A phenylalanine on a helix, flanked by aliphatic side chains and several acidic residues, marked this site on a DUF4240 domain-containing protein from Neisseriaceae. The binder was a 63-residue minibinder. All structures and outcomes here were computed rather than measured, so read every binding effect as a prediction.

Target sequence: MKWAIYKENSRDLGFALACLDYQAITIEELKKWLDIVLMDTPTEELPNYFFNLVDADQDHFANDIGYTPGSNLSRYEKYALEGIAYIRKVRPLIDMVVKEETALKALQNNPQILERFKKFFPFVEI

Starting binder: MPPELREMLSKMNPDQQAKALSLVQASMNRQHRRHGYTRRQFFQSPEFRDLLRFMGRLFLGYR

Co-folded model of the target and the binder:
Amino acid sequence: MKWAIYKENSRDLGFALACLDYQAITIEELKKWLDIVLMDTPTEELPNYFFNLVDADQDHFANDIGYTPGSNLSRYEKYALEGIAYIRKVRPLIDMVVKEETALKALQNNPQILERFKKFFPFVEI
Amino acid sequence: MPPELREMLSKMNPDQQAKALSLVQASMNRQHRRHGYTRRQFFQSPEFRDLLRFMGRLFLGYR
Repeated sequence: MKWAIYKENSRDLGFALACLDYQAITIEELKKWLDIVLMDTPTEELPNYFFNLVDADQDHFANDIGYTPGSNLSRYEKYALEGIAYIRKVRPLIDMVVKEETALKALQNNPQILERFKKFFPFVEI
Repeated sequence: MPPELREMLSKMNPDQQAKALSLVQASMNRQHRRHGYTRRQFFQSPEFRDLLRFMGRLFLGYR
């Protein structure tokens, strides 16, 4: 399967949601990614809950999905997502877990996070 | 089935049609839970009009 968006393998859905949670993307950008997945995946391969996400907001994703998608991101990989948030500044950056210097260093030390981010969100300039 | 939905579906391939109908059913179920909409009320609702615009943009390249 191209996208890992299933209960037994939710690594890609978990990554996209982590990007939202760690403020690296906006809800509108997450929805654009959901559109890409919708178009890339044959209808019979889409989980039923996927069709509920069109009208989603950040506070209701878990209710619509019915399980907690796992990202398998390390602590430092999550800091790297905050590094993207500090660079992009598309959200108010309230309640950040780490300081900008720490987040940017984590991003620098975990280049696979930026590579994956660009693959998920090709419509984002970073 | 509303005429505008039938018209849009006529322009789609079978996979797009299946996605569109699944999106409509999911939205109808959601608006029933949220607002108590009947089927008629749903098809007259702003939520349905928004969904039509979304599907037109996504599947048919509309603005």

At the start, binder helix 2 laid Lys19, Ser22, Leu23 and Ala26 against that phenylalanine, target Phe51. Binder Asp15 and Ala18 met target Thr43 in a loop, while binder Arg30 paired with target Asp55. From helix 4, Phe54, Leu58 and Phe59 covered target Asp35, Leu38 and Met39.

Swapped into the starting design, the K19V/S22Y/L58V change was predicted to impair binding severely. The variant could not be placed reliably, so its contacts were unknown. Valine could not have made binder Lys19's side-chain hydrogen bonds to the backbone of target Leu38 and Thr41, but no single mutation could be blamed. The starting design remained the current lead.

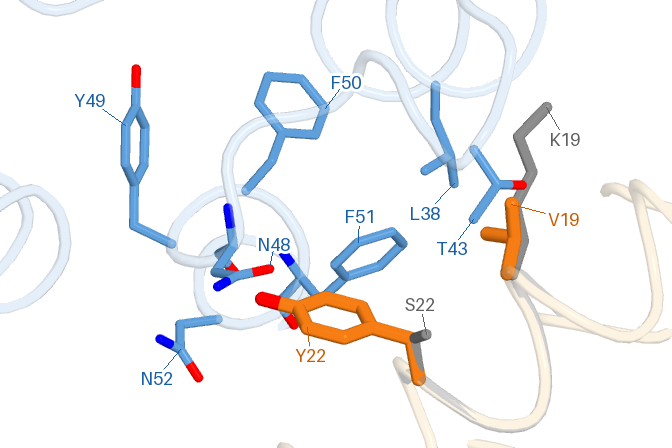
K19V and S22Y overlaid on the earlier pose, with old side chains gray, new ones orange, and target residues including Leu38, Thr43 and Phe51 blue. Throughout, dashed lines are the polar contacts of just the one model drawn; the text goes by what most predictions agree on, which may be fewer bonds.

The L23M variant was expected to bind far less tightly than the current lead. Binder Leu23 had rested against target Phe51 and Val54, and with methionine no dependable pose emerged. Both side chains are hydrophobic, so this patch may have preferred leucine's shape to a longer, more flexible chain.

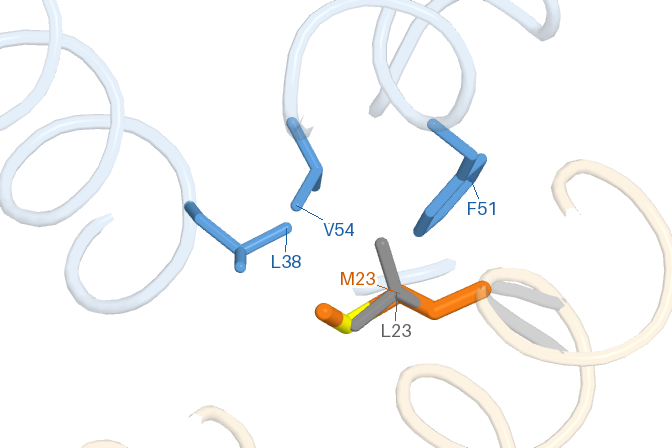
L23M overlaid on the earlier pose, beside target Leu38, Phe51 and Val54.

The model said S22R strengthened the interface greatly. Serine had only contacted target Phe51, whereas arginine kept that contact and hydrogen-bonded to target Asn48. Its long aliphatic stem may have covered the ring better, and its polar tip may have helped too. This became the current lead.

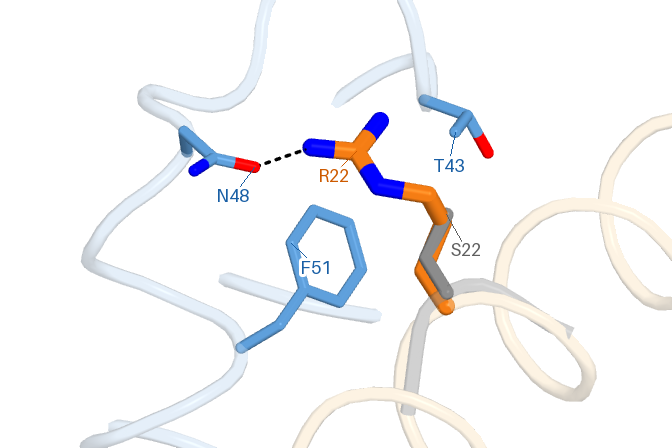
S22R with target Thr43, Asn48 and Phe51.

Modeling suggested that L58F, on helix 4, badly hindered recognition of the target. Leucine had touched target Asp35 and Met39 in the current lead, and phenylalanine kept both while adding Leu38. The contacts did not explain the loss, though a rigid ring may have fitted the space poorly. Leucine stayed.

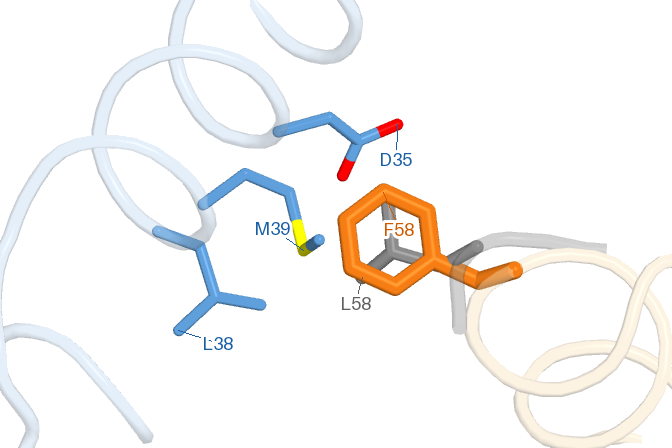
L58F with target Asp35, Leu38 and Met39.

Introduced into the current lead, F54H boosted predicted binding. The binder's phenylalanine had lain against target Asp35 and Val54, while histidine hydrogen-bonded to Asp35 instead. A polar ring was plausibly a better neighbor for a carboxylate. Elsewhere, target Asp55 gained a hydrogen bond from binder Ser27 and lost its salt bridge with binder Arg30. F54H was carried forward alongside S22R.

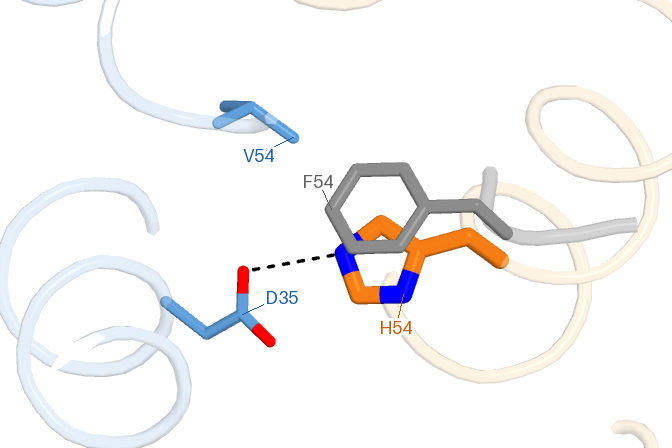
F54H with target Asp35 and Val54.

The K19A variant was computed to bind much less tightly than the current lead. Lysine had stretched across target Leu38, Thr43 and Phe51 and hydrogen-bonded to the backbone of Leu38 and Thr41. Alanine touched only Thr43, and binder Arg30 also came off target Asp55. Backbone carbonyls near a helix end are good partners for an ammonium group, so losing those bonds probably mattered. The mutation was dropped.

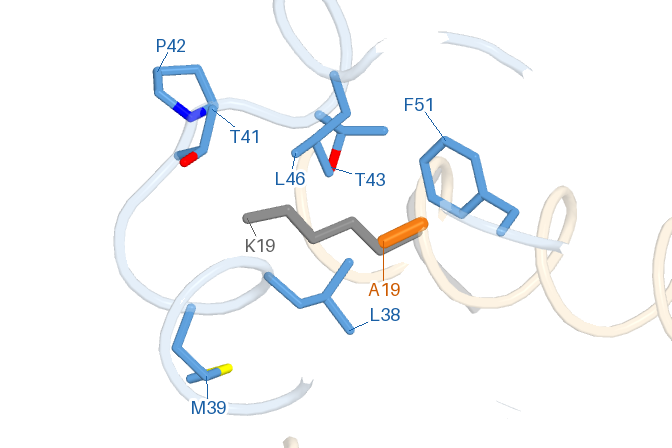
K19A with target Leu38, Thr41, Thr43, Phe51 and their neighbors.

According to the model, R22L/R30Y/L51R strengthened the interface. Binder Leu22 stayed on target Phe51 without the bond to Asn48. Binder Tyr30 still leaned on target Asp55, but gave up arginine's hydrogen bond to the Asn52 backbone and the salt bridge it had by then formed with Asp64. On helix 4, where Leu51 had made no lasting contact, Arg51 lay against target Val54 and formed a salt bridge with Asp55. Binder His54 also settled against target Asp35.

The new charge pair was an attractive explanation, but this step did not isolate it. All three mutations entered the current lead.

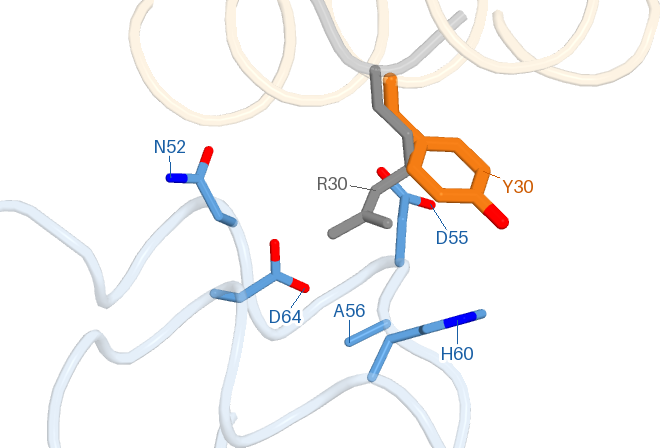
R30Y with target Asn52, Asp55, Ala56, His60 and Asp64.

The model suggested that L22V/R51H/F59L strongly hindered recognition. Binder Val22 and Leu59 still met target Phe51 and Met39, respectively, but His51 lost arginine's hold on target Val54 and Asp55. Binder Lys19 gained a hydrogen bond to target Thr43 while losing Phe51 and its bond to the Leu38 backbone, and binder His54 no longer packed against target Asp35. Smaller side chains may have loosened both helices together, and none was kept.

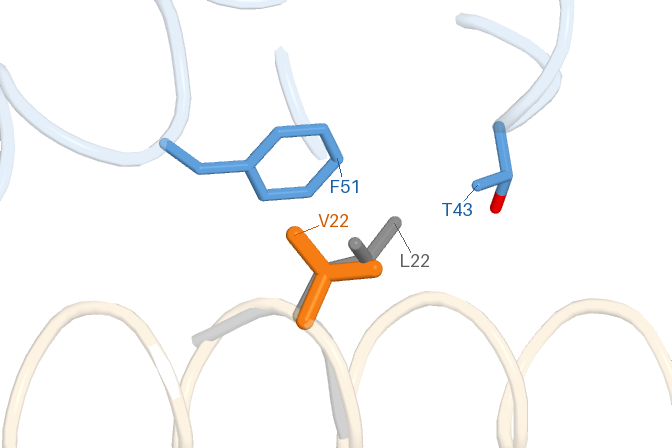
L22V with target Thr43 and Phe51.

Placed in the current lead, D15N was predicted to impair binding. Asparagine removed a negative charge near target Glu44, which ordinarily would help, and it remained hydrogen-bonded to target Thr43. However, aspartate's bond to the Thr43 backbone disappeared. That bond may have been worth more than relief from the repulsion, and aspartate stayed.

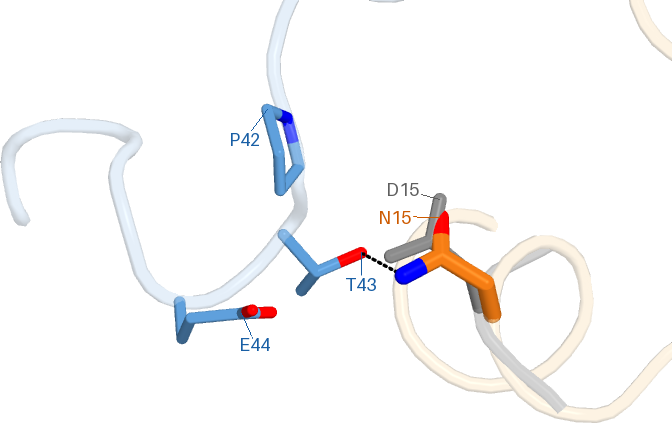
D15N with target Pro42, Thr43 and Glu44.

The D15E/Y30R/H54F variant was expected to bind far more weakly than the current lead. Binder Glu15 kept the side-chain bonds to target Thr43 but lost the one from its own backbone. Binder Arg30 regained the target's Asn52 backbone and paired with Asp55 and Asp64, while binder Phe54 touched target Asp35 and Val54 without histidine's hydrogen bond.

Elsewhere, binder Leu23 and Leu58 replaced Lys19 in packing against target Leu38, and binder Ser27 lost its bond to target Asp55. Extra salt bridges did not rescue this combination, which was discarded without a clear culprit.

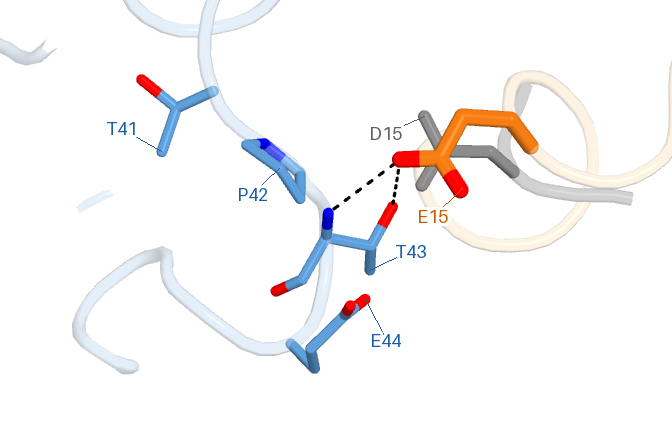
D15E with target Thr41, Pro42, Thr43 and Glu44.

The model said H35R left the interface about as strong as before. Neither histidine nor arginine at this helix 2 position engaged the target consistently, so the added positive charge apparently had no partner. The current lead kept His35.

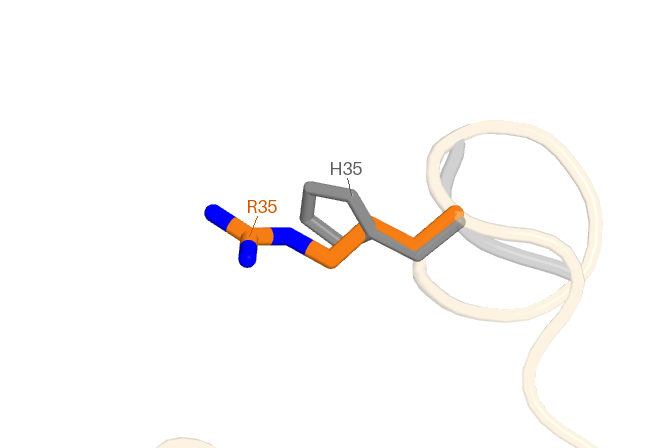
H35R, with no target residue near enough to be drawn.

Modeling suggested that R51I hindered recognition. Where arginine had contacted target Val54 and paired with Asp55, isoleucine merely grazed Asp55, and binder His54 lost its packing against target Asp35. This single mutation supported the idea that binder Arg51 contributed through its reach and charge, and the arginine was retained.

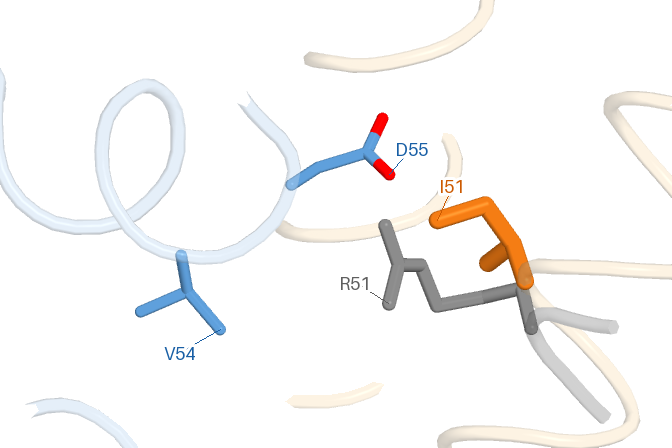
R51I with target Val54 and Asp55.

Swapped into the current lead, L22E/L23I/Y30N impaired computed binding. The binder shifted, with Glu22 leaving target Phe51 for a hydrogen bond to Thr43, close to the like charge of Glu44. Binder Ile23 kept target Phe51 but traded Val54 for Leu38, and binder Asn30 left target Asp55 for the Asn48 backbone.

Binder Lys19 and Arg33 gained bonds to target Thr43 and Asn48, respectively, but binder Asp15 lost its bonds to Thr43 and binder Asp50 approached target Asp55. Bringing acids toward an acidic surface may have contributed, although the shift obscured individual effects. The current lead stood.

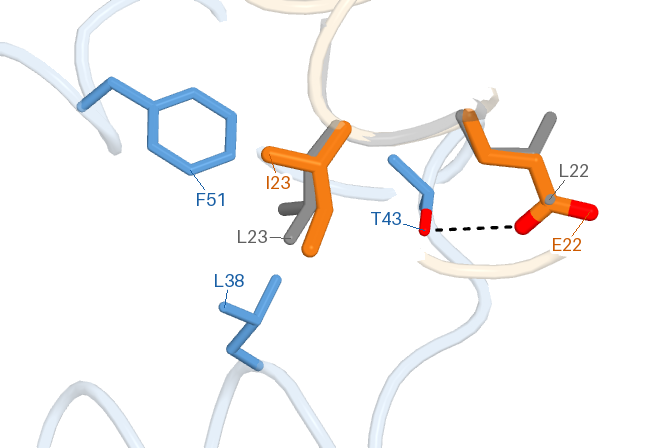
L23I and L22E with target Leu38, Thr43 and Phe51, the old binder overlaid on the new pose.

The K19Q/R34N/L58R variant was predicted to bind much less tightly than the current lead. It gave no trustworthy pose to inspect. Binder Arg34 had only brushed target Asp57, so the likelier causes were losing the Lys19 ammonium group or putting a charge where Leu58 had covered target Met39. None of these mutations was adopted.

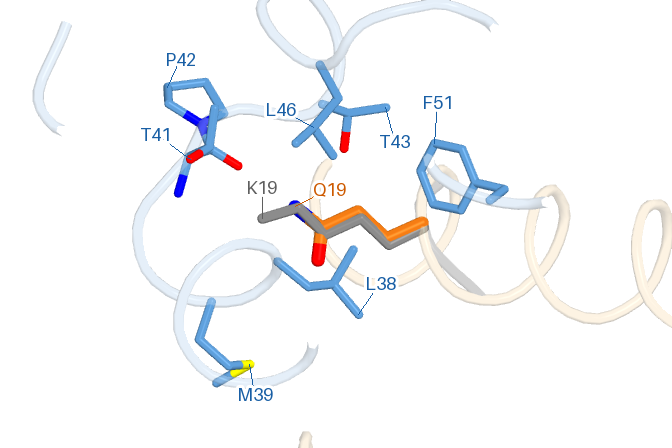
K19Q overlaid on the earlier pose, near target Leu38, Thr41, Thr43 and Phe51.

The model indicated that K19R weakened the interface sharply. Arginine preserved the charge and the bonds to the backbone of target Leu38 and Thr41, and even added a bond to Thr43. Yet it lost lysine's packing against Leu38 and Phe51, and binder Asp15 lost its backbone-mediated bonds with Thr43. Binder Arg33 paired with target Asp64 without making up the difference. The broader guanidinium group probably fitted this spot poorly, and lysine stayed.

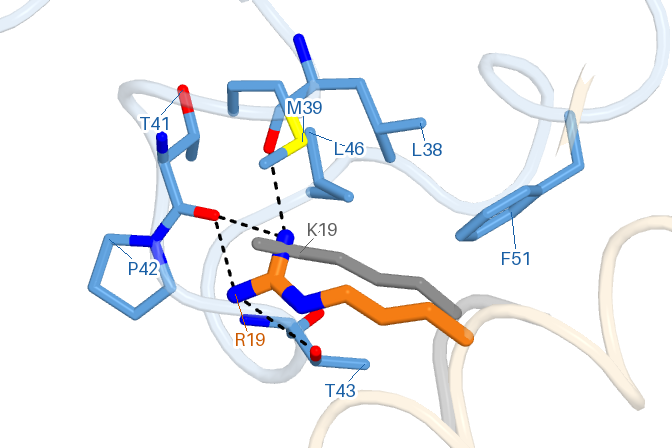
K19R with target Leu38, Thr41, Thr43, Phe51 and nearby residues.

The model suggested that K19V, this time alone, greatly hindered recognition. Valine touched target Leu38 and Thr43 but missed Phe51 and could not make lysine's hydrogen bonds. Binder Asp15 lost its bonds to Thr43, while binder Arg33 again paired with target Asp64. Together with alanine and arginine, this rejected mutation implied that the position needed both a slender, long chain and a compact charged tip.

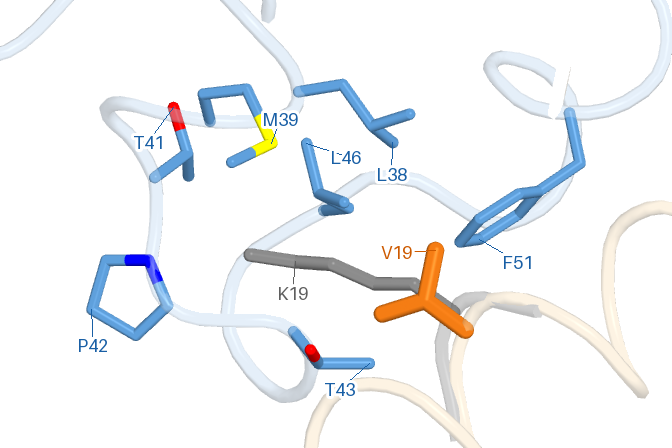
K19V with target Leu38, Thr41, Thr43, Phe51 and surrounding residues.

The best design overall was the one reached at the R22L/R30Y/L51R step, differing from the start by S22L/R30Y/L51R/F54H. It was predicted to bind far better than the starting design, with a confidently modeled interface.

Final binder: MPPELREMLSKMNPDQQAKALLLVQASMNYQHRRHGYTRRQFFQSPEFRDRLRHMGRLFLGYR

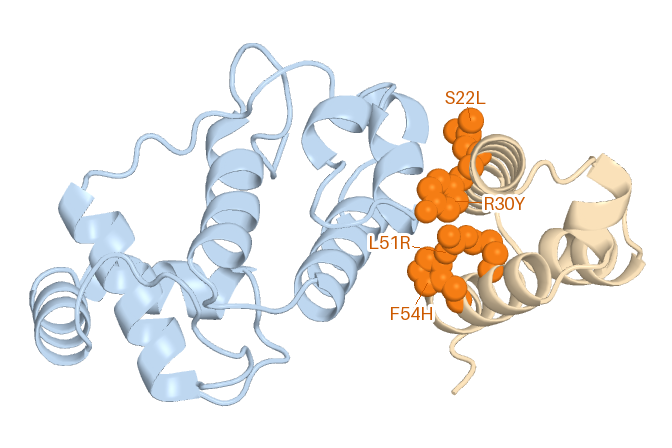
The final complex, with the target pale blue, the binder pale orange and side chains that differ from the start as orange spheres.

For this target, the predictions favored a binder that held the Leu38 to Thr43 segment through Lys19 and Asp15. They favored aliphatic cover for target Phe51 from binder Leu23, Ala26 and a leucine or arginine at position 22. On helix 4, they preferred Arg51 reaching target Asp55, His54 hydrogen-bonding to target Asp35, and Leu58 beside Phe59 over target Met39. Binder Ser27 and Tyr30 also met Asp55, though neither they nor Phe59 were tested alone.

The predictions argued against replacing binder Lys19, even with arginine, and against asparagine at 15, methionine at 23, isoleucine at 51 or phenylalanine at 58. Despite the acidic surface, they rewarded added positive charge only where the side chain reached a partner and kept the nearby packing intact.